Student: The target is a YdeI/OmpD-associated family protein from Streptomyces caniscabiei: MTGNELDELIVADAAALRAWLLDNHASSPGVWLALTRKGGSVTTLTWQQAVDEGLCFGWIDGQARKRDEGSSWRRFTPRRPRSVWSRRNVDNVARLEAAGL

The starting design is a 92-residue minibinder: SSEELELFKEYAELVKEDEAFEGLSAVEQAALMKAGIRRGLSEEQLKILAEKGYNVEEYYSSEEKAKANEIMLLIADEKYEEAFEILKELMQ

Folding the sequences together gives this model.
Amino acid sequence: MTGNELDELIVADAAALRAWLLDNHASSPGVWLALTRKGGSVTTLTWQQAVDEGLCFGWIDGQARKRDEGSSWRRFTPRRPRSVWSRRNVDNVARLEAAGL
Amino acid sequence: SSEELELFKEYAELVKEDEAFEGLSAVEQAALMKAGIRRGLSEEQLKILAEKGYNVEEYYSSEEKAKANEIMLLIADEKYEEAFEILKELMQ
């Protein structure tokens, strides 16, 4: 399933997101999650709430897409297997690769 | 500079569509774009780093995560100049 083919998910609030994650976090490849924007009313779920709920289940936010003036779609998926990169490591690796190391 | 802005726009389009970045959180993607701008990396080099990338979200402050969220929303709205201004503030 590609990122453009993820299901769309609209939940009313953070509690509904948690309930969805409880049932689906282990089997779902991810969703485009509706998040509230300034002045929006489709959901009370904020970006920060979604991040906090996702942390408990190993899910992360990613790319955003426009939904309407009061909401956005946010790509919300399980984490990939871990590797070791930080801002500092990215800079160091690029320097080392340029030097042939 | 205008060259950096153009490179950022290329990165932004790449990040939106390429599966190499799907395993990175928003803050990790923003950090990678910033590093690539600083080093002048090509899109291909950025993809290589993304594929080697990892989840270090716990190393970023709440403020850095919030800035990354704002960058992603601005990219989705194709407001690249505004997104780039915030990216320059990120992790100074």

How does it sit on the target?

Tutor: All the structures and binding effects here are inferred by computation, not observed. Binder Ala26, in helix 2, forms a backbone-to-backbone hydrogen bond with target Asp61, while binder Ser25 rests on target Ile60. Helix 4 runs from target Trp47 past Arg74 to Arg37. The binder's loops reach target Arg75, Arg79 and Arg80, and binder Lys52 and Tyr54 lie against target Trp85.

Student: The first step mutates the binder with Q29Y+Y54Q+N69W. What happens?

Tutor: Binder Gln29 grazes target Gly62 and Gln63, and Tyr54 leans on target Trp85. Asn69, in helix 4, touches target Trp47 and hydrogen-bonds to target Arg74. The variant is predicted to bind worse. Its placement is uncertain, though losing an aromatic contact and crowding a polar site could both contribute. The starting design remains the incumbent, the best so far.

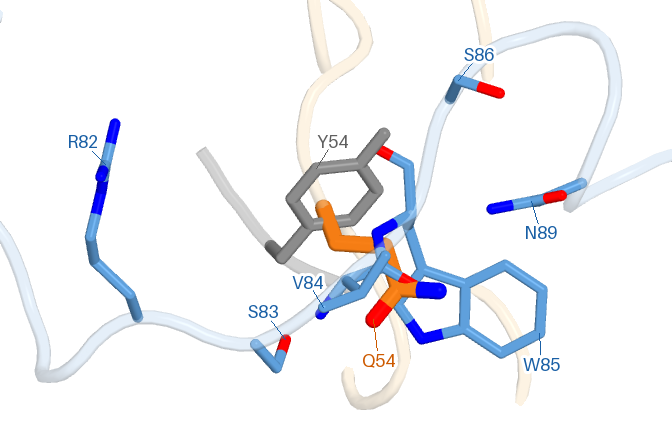
Y54Q is shown near target Trp85, with the old side chain gray, the new one orange and target residues blue. In every panel, a dashed line is a polar contact in that particular model; only those that persist from model to model count as bonds in the text.

Student: What about G23T+N69A+L73I+A76W?

Tutor: Besides Asn69, this changes binder Gly23 and Leu73, which only brush the target, and Ala76, which sits against target Ala64 and Arg65. The set is expected to reduce affinity. No reliable pose emerges, but alanine cannot make Asn69's side-chain hydrogen bond, and tryptophan may be too large at 76.

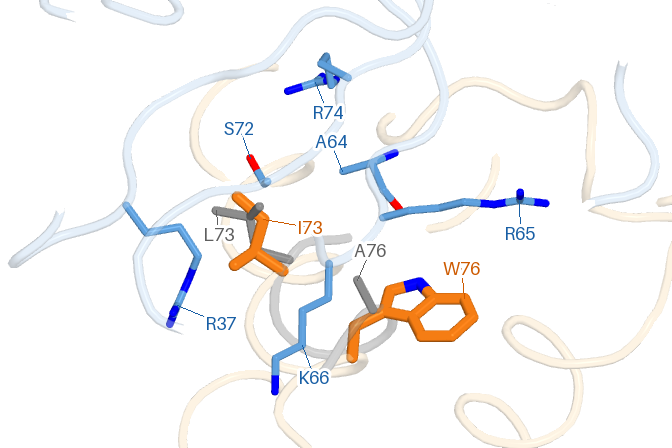
A76W and L73I appear with target Arg37, Ala64, Arg65 and Arg74.

Student: And A35S+L49I+E51A?

Tutor: Binder Ala35, in helix 2, lightly touches target Val90, while Leu49 and Glu51 in helix 3 have no lasting contact. This design is predicted to bind better and becomes the incumbent. None of the new side chains holds the target, but binder Leu24 now settles on target Trp85. Any benefit may be indirect, through a change in the binder's own packing.

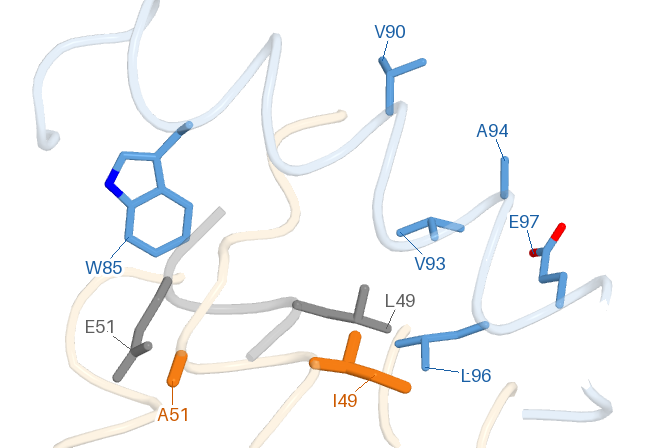
L49I and E51A are drawn with target Trp85, Val93 and Glu97.

Student: On that background, what does V15L+A26H+N55D+E58I do?

Tutor: Binder Val15 skims target Gln63, Ala26 fits against target Gly62, and loop residue Asn55 hydrogen-bonds to target Arg79 and touches target Trp85. Binder Glu58 has no regular partner. The result is expected to be a weaker binder, with no dependable pose. Since the two backbones meet at position 26, histidine may lack room there.

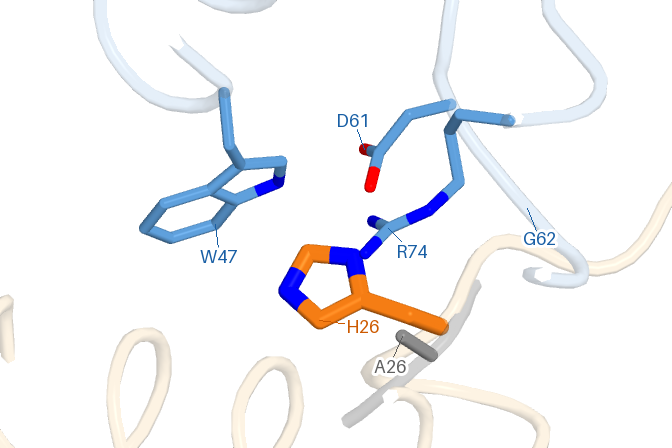
A26H is shown beside target Asp61, Gly62 and Arg74.

Student: How does E22D+A26N+A50L+A51K fare?

Tutor: Binder Glu22, in a loop, forms a salt bridge with target Arg75, and Ala26 makes the backbone bond. In helix 3, Ala50 grazes target Trp85 and Ala51 is free of the target. The combination is predicted to be very damaging. Its new contacts are unresolved, but the shorter aspartate might reach the arginine poorly, and asparagine might crowd the backbones.

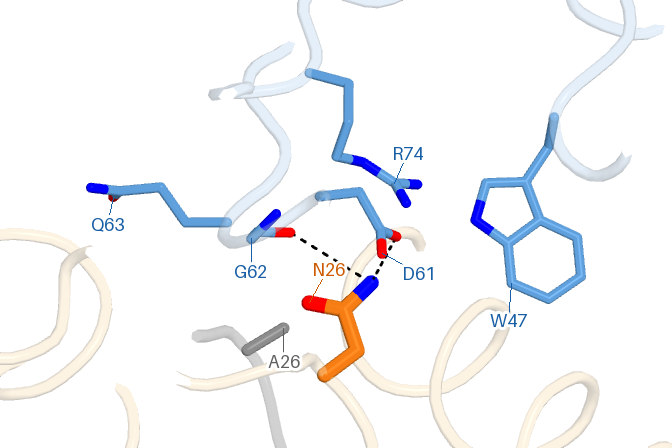
A26N appears alongside target Asp61, Gly62 and Gln63.

Student: What about K65M alone?

Tutor: Binder Lys65, in helix 4, lies on target Trp47. The mutation is expected to enhance affinity and is carried forward. Methionine covers the same ring. It is flexible like lysine but uncharged, so it probably pays less to shed water against an aromatic surface.

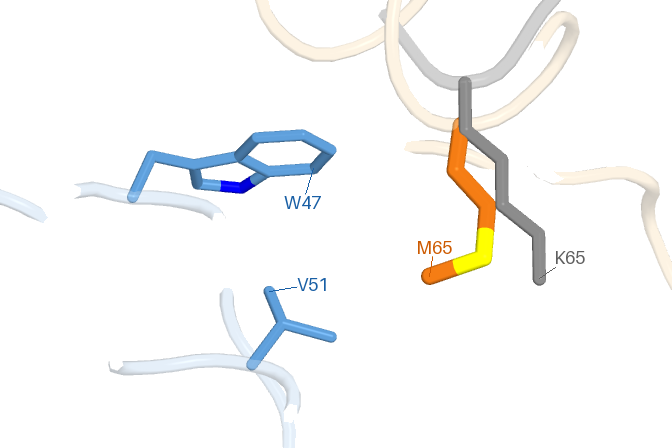
K65M is drawn next to target Trp47 and Val51.

Student: What follows from A26H+R39K+V56W+N69W?

Tutor: Binder Ala26 and Asn69 hydrogen-bond to target Asp61 and Arg74 respectively, whereas binder Arg39 and Val56 make no persistent contact. The variant is predicted to bind far more weakly and cannot be placed with confidence. Bulky rings at two closely fitted sites are a plausible cause.

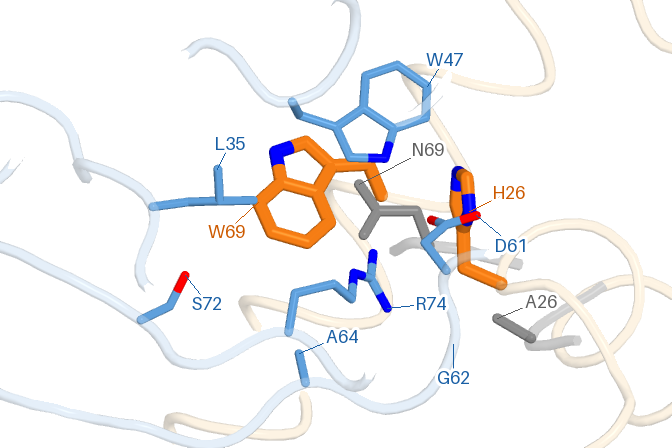
A26H and N69W are shown with target Trp47, Asp61 and Arg74.

Student: And L41I+E57Y+M65Q?

Tutor: In the incumbent, loop residues Leu41 and Glu57 have no stable target partner, and Met65 covers target Trp47. This is expected to be a much weaker binder. The pose moves, with Ile41 meeting target Ala94, Tyr57 meeting target Leu55 and Ile60, and Gln65 staying on the tryptophan. Extra contacts need not help: the shift or the polar glutamine may cost more than they return.

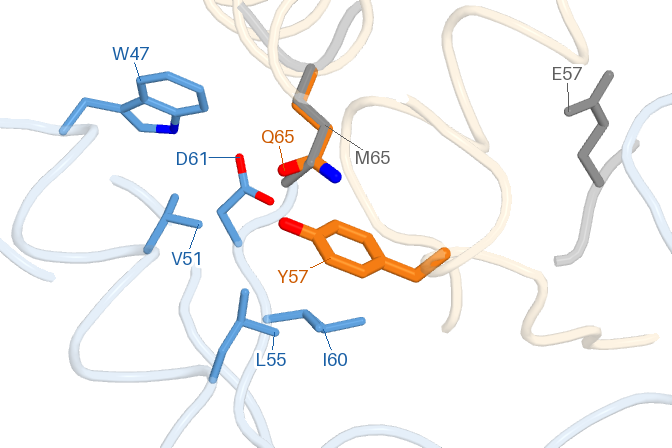
E57Y and M65Q appear with target Trp47, Leu55 and Ile60.

Student: What does S25A do by itself?

Tutor: Binder Ser25, just before helix 2, rests on target Ile60. Removing its hydroxyl is predicted to be damaging. Alanine keeps that contact, but the binder changes position. Serine often caps the start of a helix, so the hydroxyl may help hold this segment in shape.

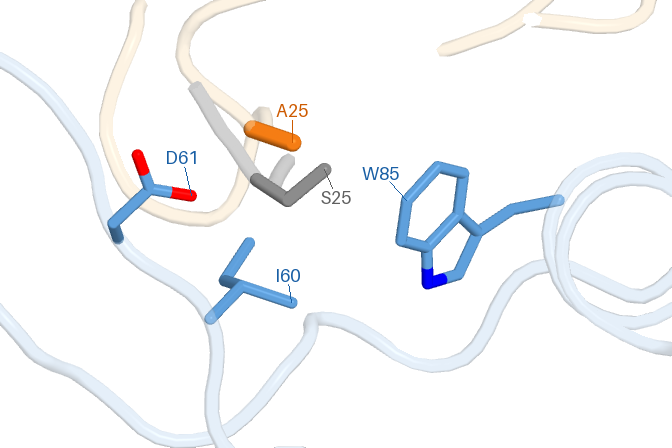
S25A is drawn near target Ile60, Asp61 and Trp85.

Student: How about A26S+Q29I+K52R?

Tutor: Binder Ala26 pairs with the backbone of target Asp61. Gln29 only brushes target Gly62 and Gln63, as Lys52 now does target Trp85. The design is predicted to bind more tightly and takes over as incumbent. Ser26 keeps the backbone bond and adds another hydrogen bond to target Asp61, Ile29 lies against target Gln63, and Arg52 makes only glancing contacts. Binder Glu22 also gains a backbone hydrogen bond to target Arg75. A small hydroxyl seems to suit position 26, though the credit cannot be divided among the three mutations.

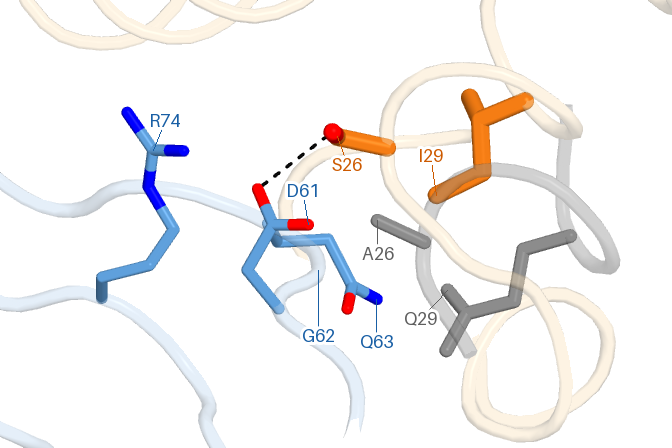
A26S and Q29I are shown beside target Asp61, Gly62 and Gln63.

Student: What comes of S25Q+I29L+N69E?

Tutor: Binder Ser25 touches target Ile60, Ile29 touches target Gln63, and Asn69 spans target Trp47 and Arg74. These mutations are expected to reduce affinity sharply. All three keep their packing partners, but the hydrogen bond to target Arg74 disappears, and binder Ala66 leaves target Trp47. Glutamate might seem a natural match for arginine, yet asparagine's geometry may matter more than charge.

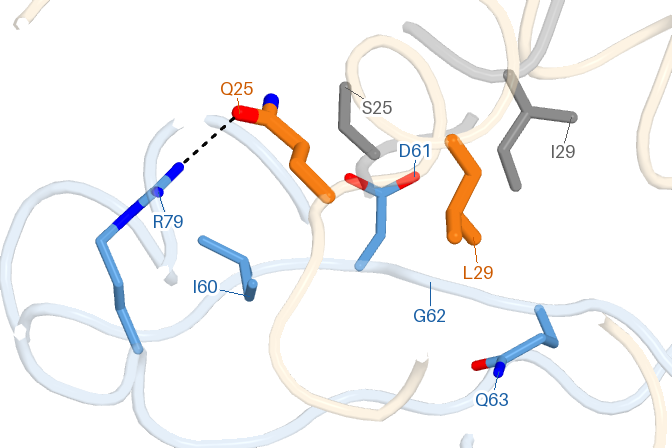
S25Q and I29L appear near target Ile60 and Gln63.

Student: And S26M+G53Q+N69Q+D77N?

Tutor: Binder Ser26 and Asn69 supply hydrogen bonds, Gly53 skims target Trp85, and Asp77 in helix 4 forms a salt bridge with target Arg37. The variant is predicted to bind far worse. Without a trustworthy pose, I can only suggest that longer side chains disturb both hydrogen-bonding sites while neutral Asn77 gives up the charge pair.

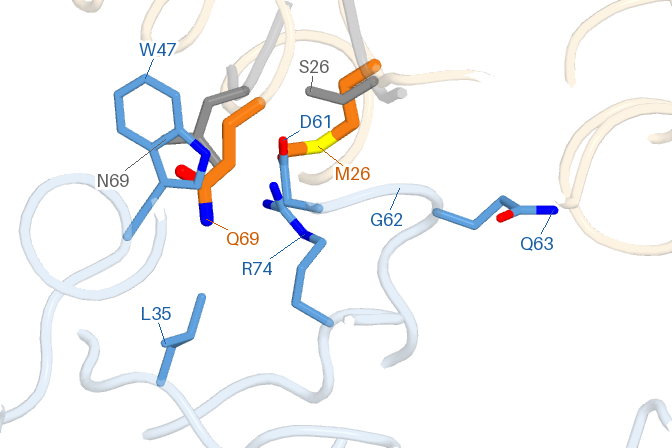
S26M and N69Q are drawn with target Trp47, Asp61 and Arg74.

Student: What about S26V+A51E+A66Q?

Tutor: Binder Ser26 bonds to target Asp61 and lies on target Gly62, Ala51 has no fixed contact, and Ala66 touches target Trp47. This step is predicted to be strongly damaging. Val26 retains the backbone bond but loses the extra hydrogen bond and the glycine contact. Binder Gln66 still meets the tryptophan, and Glu51 stays free. Branched, nonpolar valine is the likeliest culprit, although it is not tested alone.

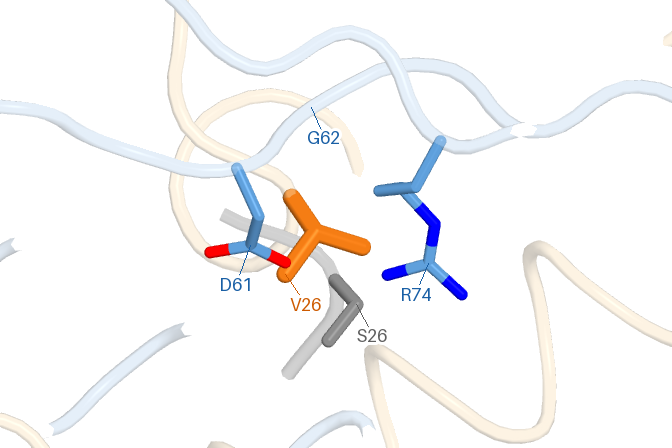
S26V is shown with target Asp61, Gly62 and Arg74.

Student: How does E22A+R52A+N69Q compare?

Tutor: Binder Glu22 and Asn69 engage target Arg75 and Arg74, while binder Arg52 grazes target Trp85, Asn89 and Leu96. A much weaker binder is expected, and its orientation is unclear. Alanine would offer target Arg75 little surface, and glutamine's extra carbon could misplace the amide at 69.

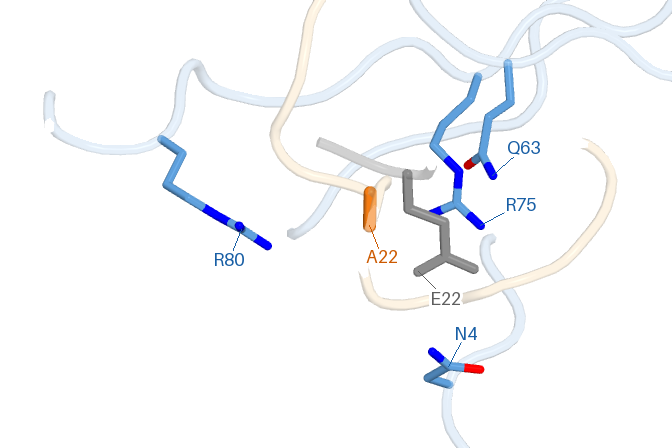
E22A appears with target Gln63, Arg75 and Arg80.

Student: And the single mutation Q45E?

Tutor: Binder Gln45, in helix 3, has no sustained target contact. The variant is predicted to bind more weakly. Glu45 just reaches target Glu97, and binder Ala66 loses its contact with target Trp47. Repulsion between the two acids is possible, but so faint a contact explains little.

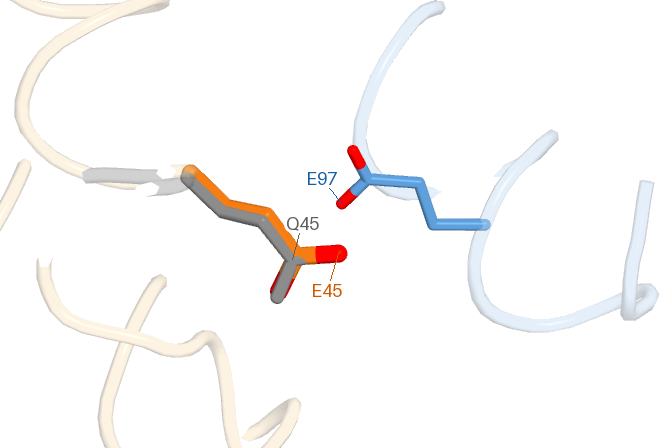
Q45E is drawn with target Glu97.

Student: What does E22K+M65F+L73V+D77N do?

Tutor: Binder Glu22 and Asp77 pair with target Arg75 and Arg37. Binder Met65 covers target Trp47, and Leu73 brushes target Arg74 and its neighbors. The set is expected to reduce affinity greatly. The pose is uncertain, but removing both salt bridges and putting lysine near an arginine could account for it.

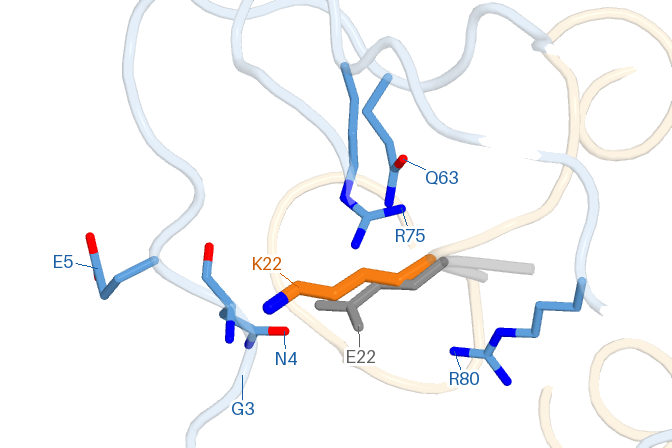
E22K is shown near target Gln63, Arg75 and Arg80.

Student: What about E19Y+F21N+S26R+A50N?

Tutor: Binder Glu19 and Ala50 currently lack steady partners, Phe21 skims target Gln63, and Ser26 bonds to target Asp61. This design is predicted to bind much worse, with no convincing placement. Arginine may be too large for position 26 despite the nearby acid, and losing Phe21 might loosen the binder's fold.

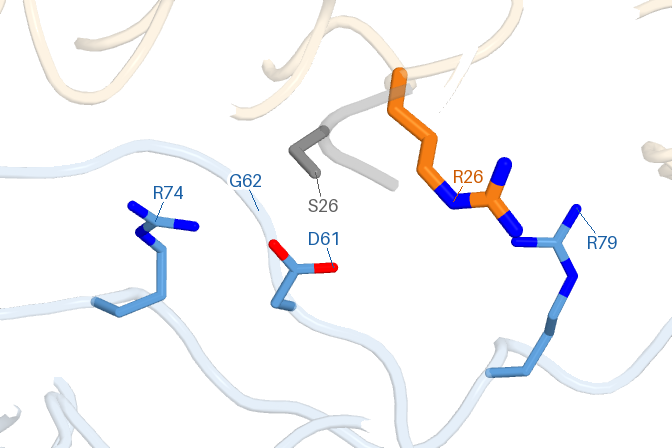
S26R appears among target Asp61, Gly62, Arg74 and Arg79.

Student: And E22H+E63A+E64Q+A66E?

Tutor: Binder Glu22 has its salt bridge to target Arg75. In helix 4, Glu63 and Glu64 make no lasting contact, and Ala66 touches target Trp47. The result is expected to be a stronger binder and becomes the incumbent. His22 lies against target Arg75 and hydrogen-bonds to it, Glu66 keeps the tryptophan contact, and binder Asp18 gains a backbone hydrogen bond to target Gln63. The salt bridge thus seems dispensable when other contacts replace it, though no one mutation can claim the gain.

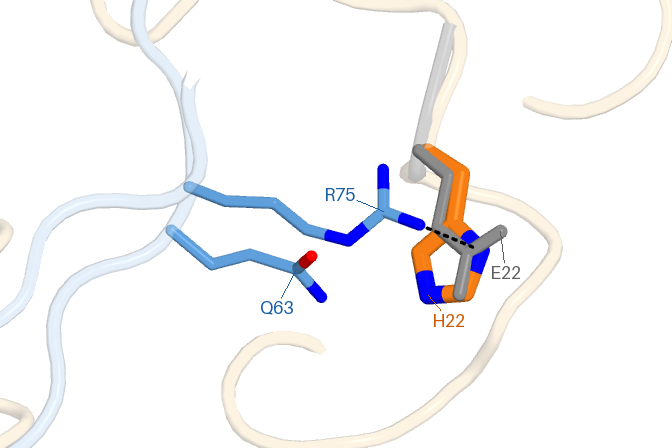
E22H is drawn beside target Gln63 and Arg75.

Student: How does S25P+E28W+L73G fare?

Tutor: Binder Ser25 rests on target Ile60, Glu28 in helix 2 forms a salt bridge with target Arg79, and Leu73 touches the target only lightly. The combination is predicted to be severely damaging and yields no reliable pose. Proline removes the hydroxyl, tryptophan removes the charge, and glycine may destabilize helix 4, so any of them could contribute.

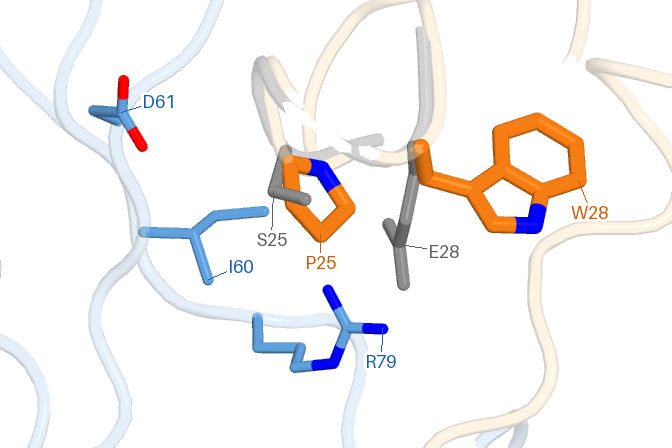
S25P and E28W are shown with target Ile60, Asp61 and Arg79.

Student: Which design comes out best overall?

Tutor: The one that accumulates A35S+L49I+E51A, K65M, A26S+Q29I+K52R and E22H+E63A+E64Q+A66E. It is predicted to bind far better than the start, with a confidently modelled interface. Its sequence is: SSEELELFKEYAELVKEDEAFHGLSSVEIAALMKSGIRRGLSEEQLKIIAARGYNVEEYYSSAQMEKANEIMLLIADEKYEEAFEILKELMQ

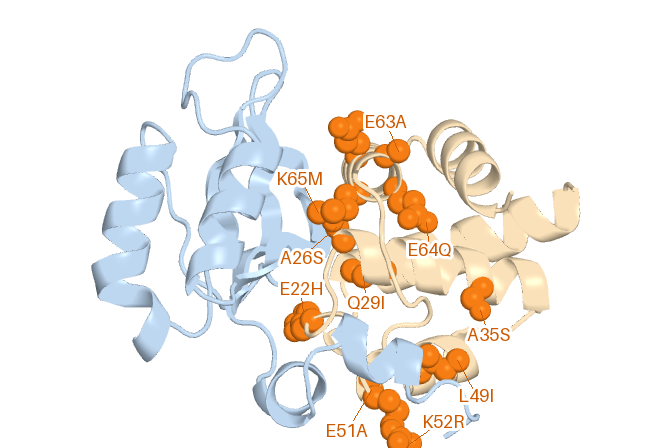
The final complex shows the target in pale blue and the binder in pale orange, with side chains that differ from the start as orange spheres.

Student: So what does this target want from a binder?

Tutor: The predictions favor a close fit to the target strand from Ile60 to Arg65. Binder position 26 pairs with its backbone and suits a small residue, alanine or the serine of the best design. Serine is preferred at 25, while binder Val15, Glu17, Asp18 and Ala76 hold the strand farther along.

At target Trp47, methionine is favored over lysine at binder position 65, the one gain traced to a single mutation. Binder Asn69 links that ring to target Arg74. The best design meets target Arg79 and Arg37 with the acids Glu28 and Asp77, and target Arg75 with His22, where glutamate also serves.

The predictions argue against bulky or branched residues at 26, replacing Ser25 or Asn69, removing the acids at 28 and 77, and placing glutamate at 45. Most of those warnings come from combined mutations, so they are patterns rather than isolated effects. Overall, the favored binder has small side chains where the backbones meet, nonpolar cover for the tryptophan, and well-placed polar partners for the arginines.